# A nanobody against a NarL/FixJ family response regulator

A helical tryptophan, its broad aromatic ring set among charged side chains, was the most distinctive residue of the site studied here. The target was a DNA-binding NarL/FixJ family response regulator from Actinoplanes, possibly represented by a single domain. All structures and binding changes below were predicted computationally, and none was observed experimentally.

Target sequence: MTRVLICAVHTLTRLGLRVVVDGCPGAALAGEAADGQRALGLVRSLRPDVLIVDEAPPEVDGVELSWRTRDDPVAPAVLLLLDHGDQRVAEGLRAGVLGMLNKDCEPSELGAAVLAVIAGRRFVSTRPGGRAAPGVPLALARLTPRELEVLALLAGGLSNEEISAQLLVSRPTVKYHVSHLLQKLDVRDRLQAAVFAYQHGITGPTG

Starting nanobody sequence: DVQLQASGGGSVQAGGSLRLSCVASQNLDDFEAIGWYRQVPGSQRERVALIHKENYLPAGSVEGRFTISRDNAKNSIYLQMNNLKPEDSAVYYCRAYDDTLYWGQGTQVTVSS

The predicted pose of the binder on its target:
């Protein structure tokens, strides 16, 4: 039974999250908080498996909550609810946030995100309704089919070793593809490539 | 009781730099986290940069432009703000946390275009 802690300032937000968590098979609400300071205390006392948090609780925001708890002996997997666009995605990933969703997502998408996060996998959907951006960026058109496969897998949270095993290629070959896709996307590191993938609907393996 | 004294605010042209200082009344190692927040009137305080243990966490909006540092011997933290933009205009607060939140008084930063 996965134990879920909810942190959100607004009562209606917490009510909606309760409903979604109650609808997730194998998950149960362990507690809730209206601010980040109380949430931090509850993480440490309740030891939840998952923390769902609004990105901007007062005084201790959701990114800080993830940052401060990620090195605890039994750290929760963090799912962050975003108010605006994708500006927080790279910041959240650096802080150890595993899932990020726009608040305007469908309840079924939140349920899917909770399940992905329980499995230790990244889930990022920053556009309203989880829809991919219109059109195909020129940078994506420059990727080879293999580079696209590698990009999708790294966006799903797989290490180079895991990508190597799944694609049946050597680890140096995966490193080469990662290096080349970073160059073609004009991003500075692996985290930024994952952000790019999420912004454009490239969300790793679904099956 | 913990006291935090922030200073170094002022007015600067866009593209300029400022350095904020915050002196704590006790050893910085007594805090779980310490750093800088800012507030534009009518908005919530937002995180600018924190130090937690040996790591720091800048806000995405200031990454690459602002650098937080500390001097444990002086019980002080600093915020070096480079390439300032008008949207950086705000009251800047020093905050410390050790199960209780402690706020310093604000110091005004004004960036003119």
């Amino acid at each position: 039974m996965t134990r879920v802690l909810i942190c959100a300032v607004h009562t209606l937000t917490r009510l909606g999250l309760r409903v979604v968590v109650d609808g997730c098979p194998g998950a149960a609400l362990a507690g809730e908080a209206a601010d980040g300071q109380r949430a931090l205390g509850l993480v440490r006392s309740l030891r939840p498996d998952v923390l769902i948090v609004d990105e901007a609780p007062p005084e201790v925001d959701g990114v800080e909550l993830s940052w401060r708890t990620r090195d605890d002996p039994v750290a929760p997997a963090v799912l962050l609810l975003l108010d605006h666009g994708d500006q927080r995605v790279a910041e959240g990933l650096r802080a150890g946030v595993l899932g990020m969703l726009n608040k305007d997502c469908e309840p079924s998408e939140l349920g899917a995100a909770v399940l992905a996060v329980i499995a230790g996998r990244r889930f990022v959907s920053t556009r309203p309704g989880g829809r991919a951006a219109p059109g195909v960026p020129l940078a994506l058109a420059r990727l080879t089919p293999r580079e696209l496969e590698v990009l999708a897998l790294l966006a799903g949270g797989l290490s180079n070793e895991e990508i190597s095993a799944q694609l049946l290629v050597s680890r140096p070959t995966v490193k080469y593809h990662v290096s080349h896709l970073l160059q073609k996307l004009d991003v500075r590191d692996r985290l930024q490539a994952a952000v790019f993938a999420y912004q454009h609907g490239i969300t790793g393996p679904t099956g | 009781d913990v006291q935090l004294q922030a200073s170094g605010g002022g007015s600067v042209q866009a593209g300029g730099s400022l350095r904020l200082s915050c002196v704590a009344s006790q050893n910085l190692d007594d805090f779980e986290a310490i750093g800088w927040y800012r507030q534009v009137p009518g908005s919530q305080r937002e995180r600018v940069a924190l130090i937690h243990k040996e790591n720091y966490l800048p806000a995405g909006s200031v990454e690459g432009r602002f650098t937080i540092s500390r001097d444990n011997a002086k019980n002080s933290i600093y915020l070096q703000m480079n390439n300032l933009k008008p949207e950086d205009s705000a009251v800047y607060y020093c905050r410390a946390y050790d199960d209780t939140l402690y706020w310093g008084q604000g110091t005004q930063v004004t960036v003119s275009s």

Residues were numbered sequentially along each chain, without an antibody scheme. The nanobody's CDR2 initially lay against the target's W67 and V63, with polar contacts around them. Every substitution was made in the binder, and each mutant was compared with the baseline, the best design up to that point.

## 1. Position 57

L to G at position 57 produced a large predicted loss. This CDR2 leucine had rested against the target's V63 and W67, and the mutant could not be placed reliably. Glycine probably left that nonpolar patch uncovered and loosened the loop.

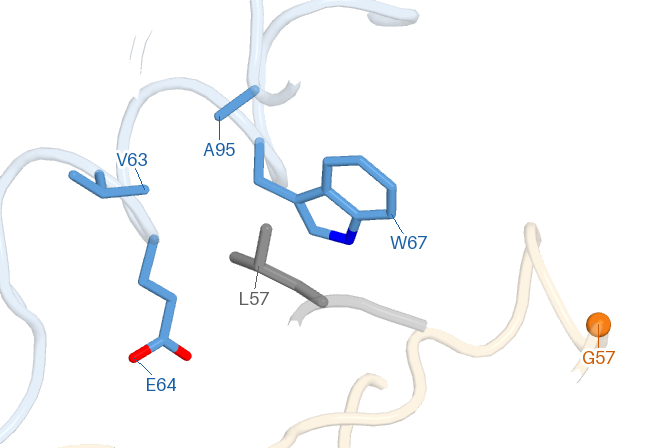
L to G at position 57, overlaid on the baseline pose near target V63, E64, W67 and A95, with the old side chain gray, the new orange and the target blue. In every panel, a dashed line is a polar contact in that particular model; some don't hold up in repeat predictions, and the text doesn't count them.

## 2. Positions 56 and 101

Y to T at position 56 with L to N at position 101 was predicted to be very harmful. The CDR2 tyrosine had only grazed target W67, whereas the CDR3 leucine had lain against target Q37 and E59. No dependable complex emerged, and the pairing left responsibility unresolved.

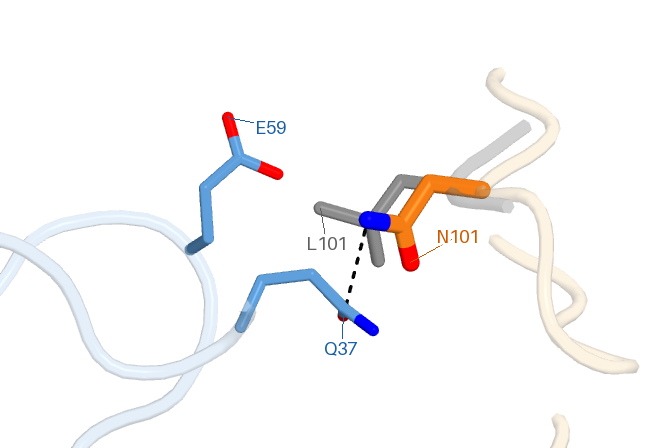
L to N at position 101, with target Q37 and E59.

## 3. Positions 55 and 57

With N to I at position 55 and L to F at position 57, predicted binding was far weaker. Both original CDR2 residues had contacted target W67. Added hydrophobic bulk might have suited that ring, but the pose became uncertain, and neither substitution could be singled out.

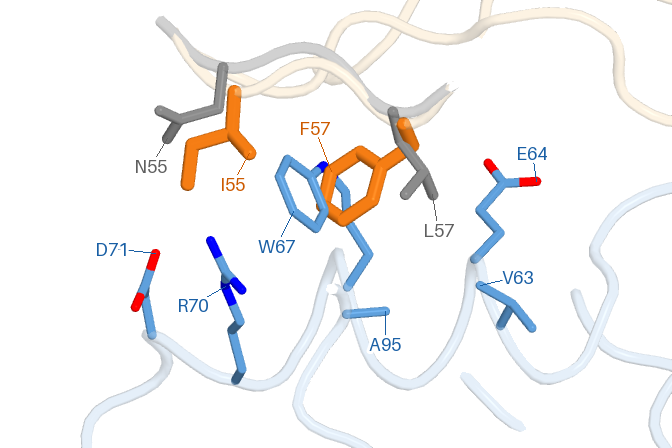
N to I at position 55 and L to F at position 57, overlaid on the baseline pose near target V63, E64, W67, R70, D71 and A95.

## 4. Positions 57 and 59

L to T at position 57 plus A to L at position 59 made the nanobody much less likely to bind, by the model. No trustworthy pose was found. The shorter, polar threonine may have covered target V63 and W67 poorly, or the new leucine may have crowded target E91, which alanine had only brushed.

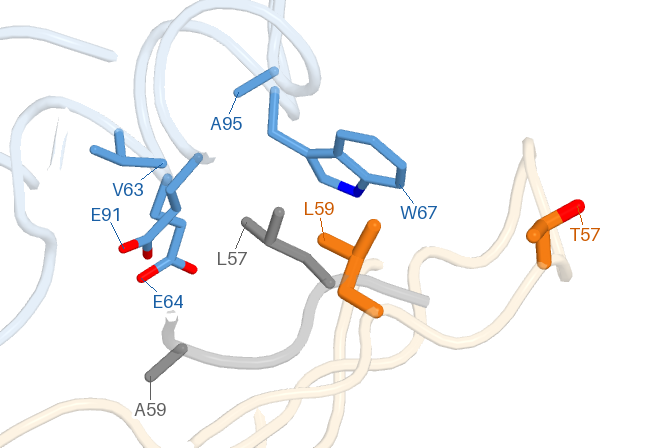
L to T at position 57 and A to L at position 59, overlaid on the baseline pose near target V63, E64, W67, E91 and A95.

## 5. Position 95

For R to Q at position 95, the predicted effect was strongly negative. This CDR3 arginine had formed a salt bridge with target E64 and a hydrogen bond to the backbone of target E59. Neutral glutamine gave no convincing complex, suggesting that these bonds outweighed any repulsion from the target's nearby R68.

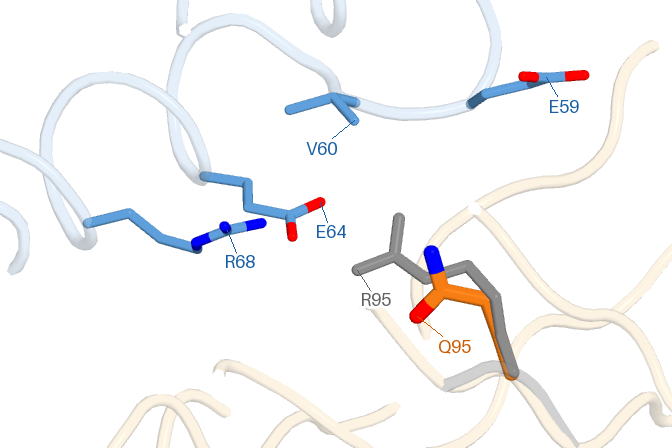
R to Q at position 95, overlaid on the baseline pose near target E59, V60, E64 and R68.

## 6. Position 58

P to Y at position 58 gave a predicted gain and entered the baseline. Both residues made only marginal contact with target E91, so the contacts did not explain the result. Removing proline's backbone constraint may have let CDR2 settle differently.

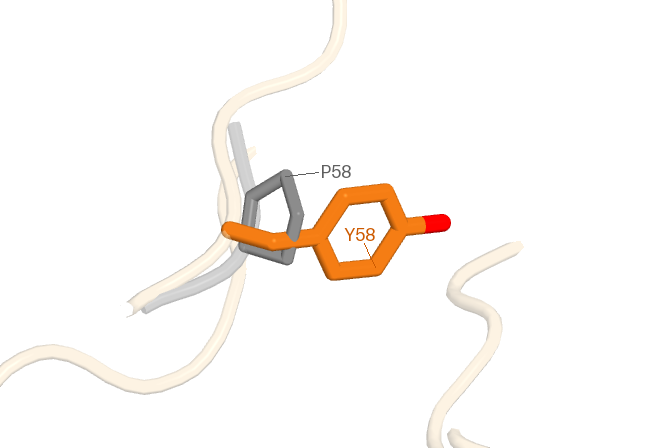
P to Y at position 58, with no target residue close enough to draw.

## 7. Positions 55 and 101

N to Y at position 55 with L to N at position 101 brought a large predicted loss. The original residues had touched target W67 and the target's Q37 and E59, respectively. Without a reliable mutant structure, crowding in CDR2 could not be distinguished from lost packing in CDR3.

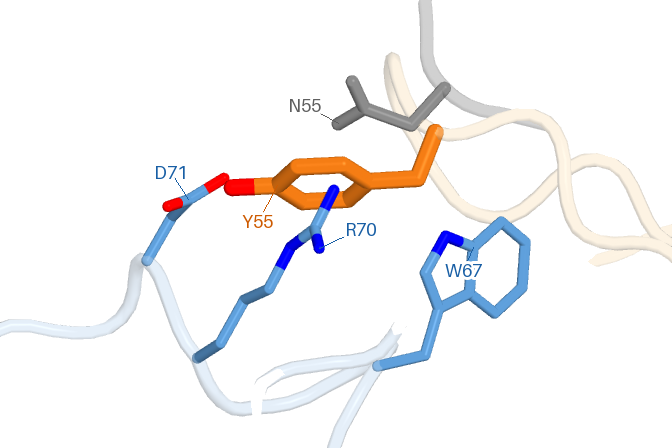
N to Y at position 55, overlaid on the baseline pose near target W67, R70 and D71.

## 8. Position 52

H to R at position 52 was predicted to be very harmful on this baseline. The CDR2 histidine had sat against target W67 and R68, and the mutant's placement was doubtful. The longer, positive side chain perhaps found no favorable position near R68 in these surroundings.

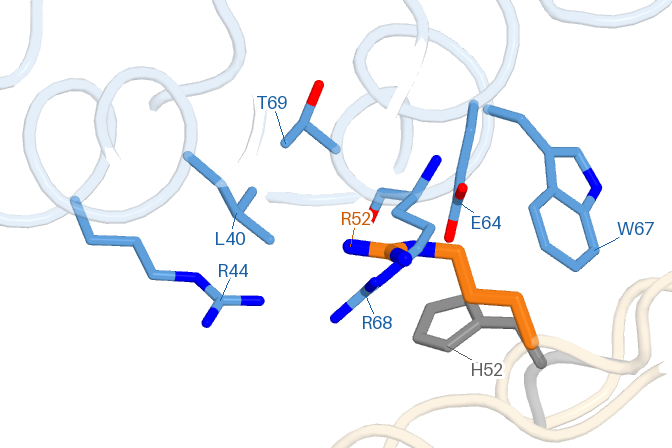
H to R at position 52, overlaid on the baseline pose near target L40, R44, E64, W67, R68 and T69.

## 9. Position 57

After L to W at position 57, predicted binding was much weaker. The model could not settle on a complex, plausibly because the indole was too large for leucine's place beside target V63 and W67.

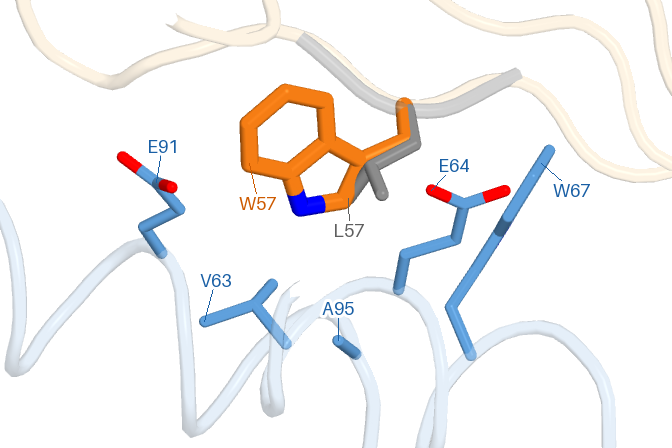
L to W at position 57, overlaid on the baseline pose near target V63, E64, W67, E91 and A95.

## 10. Positions 55 and 101

N to D at position 55 with L to N at position 101 had a strongly negative predicted effect. The aspartate kept contact with target W67 and formed a salt bridge with R70, but approached the like-charged D71. The new asparagine hydrogen-bonded to target Q37 and E59 in place of leucine's packing. Elsewhere, binder Y37 lost its bond to the target's E59 backbone, and binder Y97 left target V60. The new polar contacts apparently did not compensate.

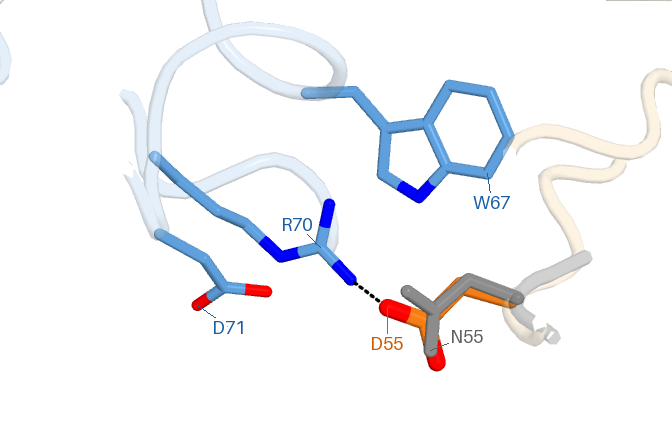
N to D at position 55, with the baseline binder overlaid on the new pose near target W67, R70 and D71.

## 11. Position 56

Y to T at position 56 alone was predicted to be harmless, with no gain, and the baseline stood. Either residue merely skirted target W67. This pointed to asparagine at 101, shared by mutants 2, 7 and 10, as a likely liability, although it was never tested alone.

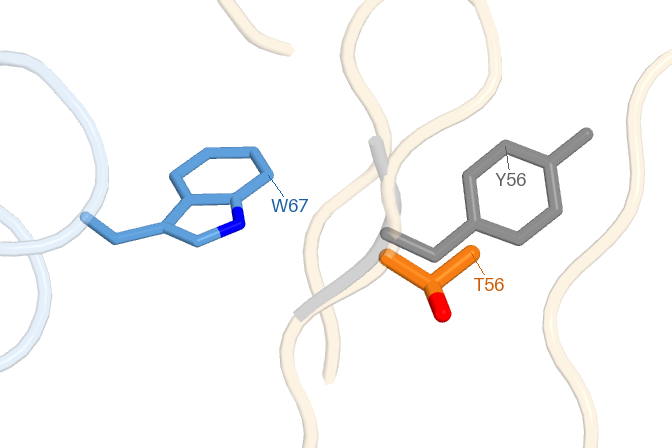
Y to T at position 56, with target W67.

## 12. Position 97

Y to S at position 97 was predicted to be helpful and was carried forward. The CDR3 tyrosine had contacted target Q37, L40, V60 and R68, whereas serine hydrogen-bonded to R68. Binder L101 now reached target V60, and binder W103 met target E59, suggesting that removing the ring let neighboring residues move closer.

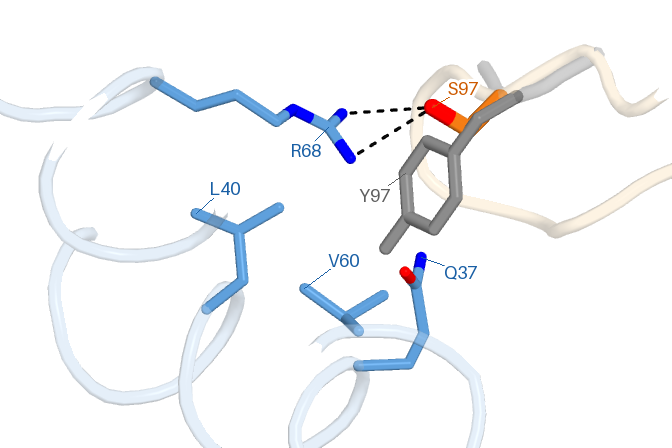
Y to S at position 97, with target Q37, L40, V60 and R68.

## 13. Position 50

L to G at position 50 left the nanobody far less likely to bind, by the model. This CDR2 leucine had pressed against target E64 and W67. Its removal probably opened a cavity within the interface, and no credible pose remained.

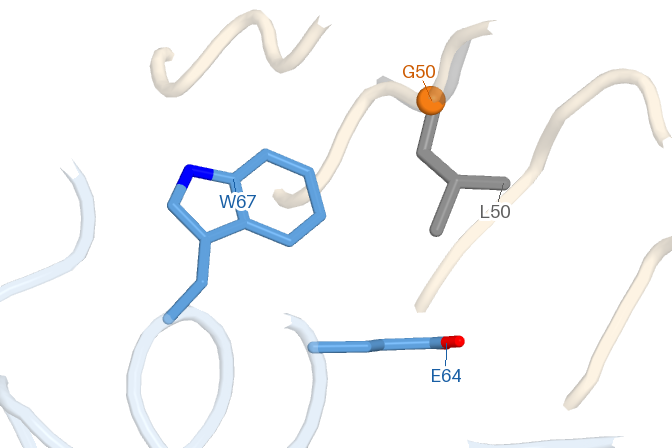
L to G at position 50, overlaid on the baseline pose near target E64 and W67.

## 14. Position 57

L to F at position 57, now alone, caused a large predicted loss. Phenylalanine retained target V63 and W67 and reached E91 and A95, but lost leucine's contact with E64. Since smaller and larger replacements had all fared badly, shape appeared to matter more here than reach.

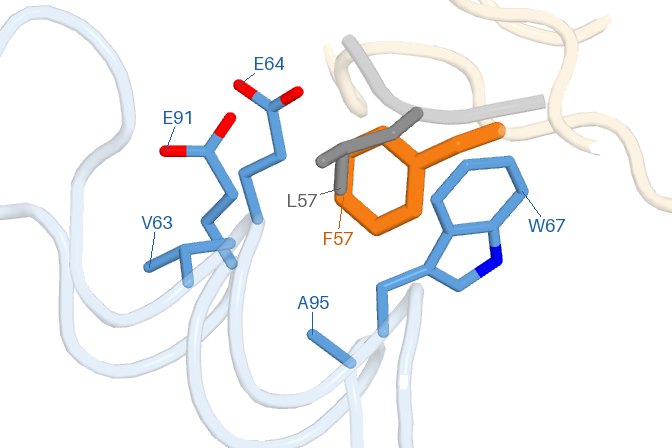
L to F at position 57, with target V63, E64, W67, E91 and A95.

## 15. Positions 52 and 56

With H to R at position 52 and Y to T at position 56, predicted binding was stronger, and both entered the baseline. Arginine kept contact with target W67 and R68 and added a salt bridge to D71, while threonine remained peripheral. Binder A33 shifted from target R68 to W67, and binder N55 left W67.

The salt bridge was a plausible contributor, yet the same arginine had been predicted to be very harmful in mutant 8. T56, S97 or both may have allowed it to fit, so neither new substitution could take sole credit.

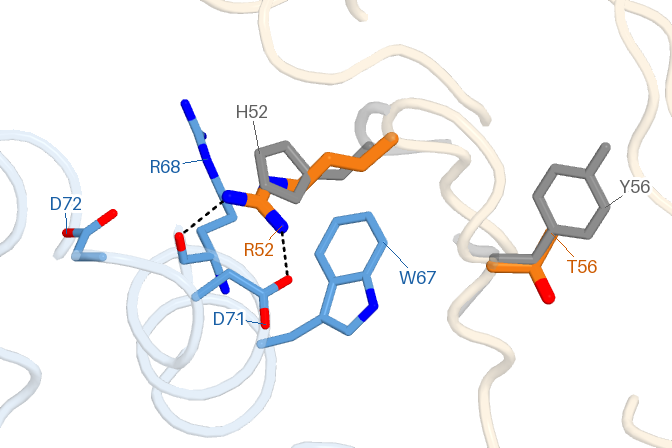
H to R at position 52 and Y to T at position 56, with target W67, R68, D71 and D72.

## 16. Position 33

A to V at position 33 left predicted binding essentially unchanged and was not adopted. This CDR1 residue kept its contact with target W67 and extended to R68. There seemed to be room for valine, but little to gain from it.

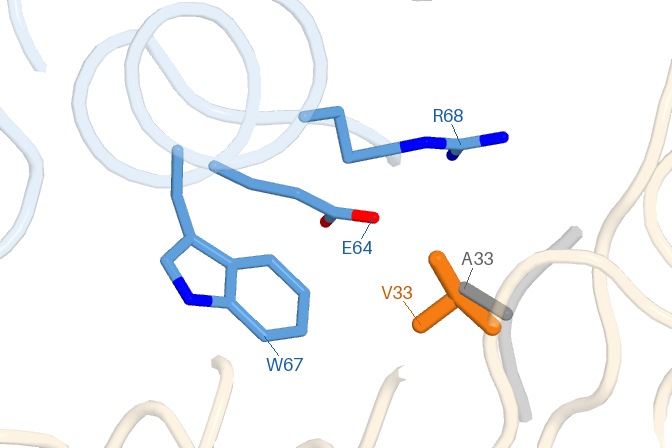
A to V at position 33, with target E64, W67 and R68.

## 17. Position 98

For D to S at position 98, the predicted effect was neutral, and the baseline was kept. The CDR3 aspartate had scarcely reached target Q37 and R68. Serine hydrogen-bonded to Q37 through its backbone, which suggested little role for the side chain.

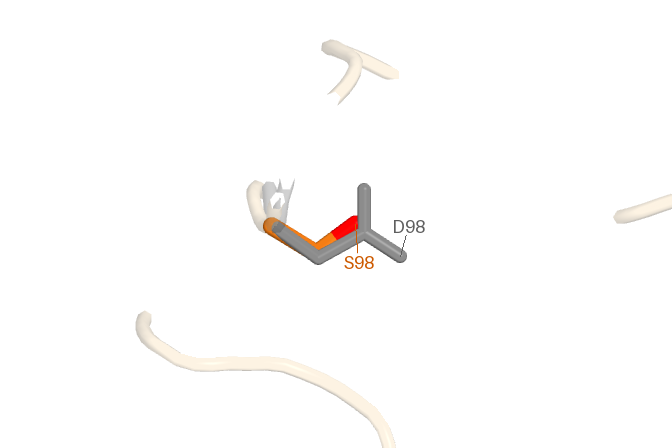
D to S at position 98, with the baseline binder overlaid on the new pose and no target residue close enough to draw.

## The resulting design

Mutant 15 was the best overall, carrying H to R at position 52, Y to T at position 56, P to Y at position 58 and Y to S at position 97. Its predicted binding was far stronger than the starting design's, and its interface was modelled with confidence.

Final sequence: DVQLQASGGGSVQAGGSLRLSCVASQNLDDFEAIGWYRQVPGSQRERVALIRKENTLYAGSVEGRFTISRDNAKNSIYLQMNNLKPEDSAVYYCRASDDTLYWGQGTQVTVSS

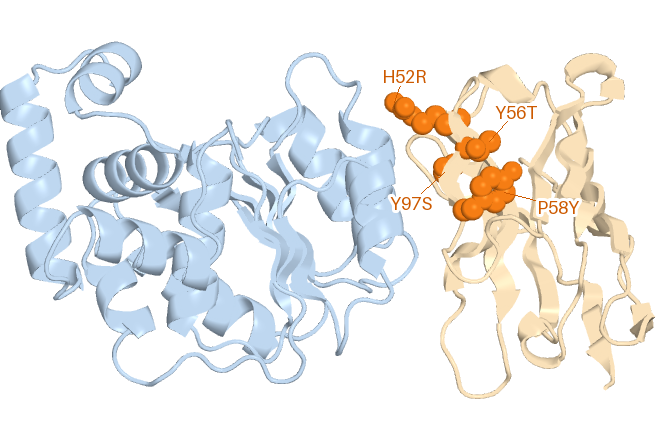
The whole final complex, with the target pale blue, the binder pale orange and side chains differing from the start as orange spheres.

## What the target wanted from a binder

The predictions favored leucines at binder positions 50 and 57, covering target W67, E64 and V63, and arginine at 95, bonded to target E64 and E59. Leucine also appeared preferable at 101, against target Q37, E59 and V60. Serine was favored at 97 and, for unclear reasons, tyrosine at 58. Arginine at 52 paired with target D71, but was favored only alongside T56 and S97. Positions 33, 56 and 98 tolerated the alternatives tried.

Complementary polar contacts surrounded this core, although none was tested by substitution. Binder E32 paired with target R44 and R68, binder R47 with target D61 and E91, and binder E63 with target R94, while binder Y37 hydrogen-bonded to target E59 and E64.

The predictions argued against glycine at 50 or 57, aromatic rings at 57 and removal of the charge at 95. They also disfavored every mutant with asparagine at 101 or a replacement at 55, though these arose only in pairs.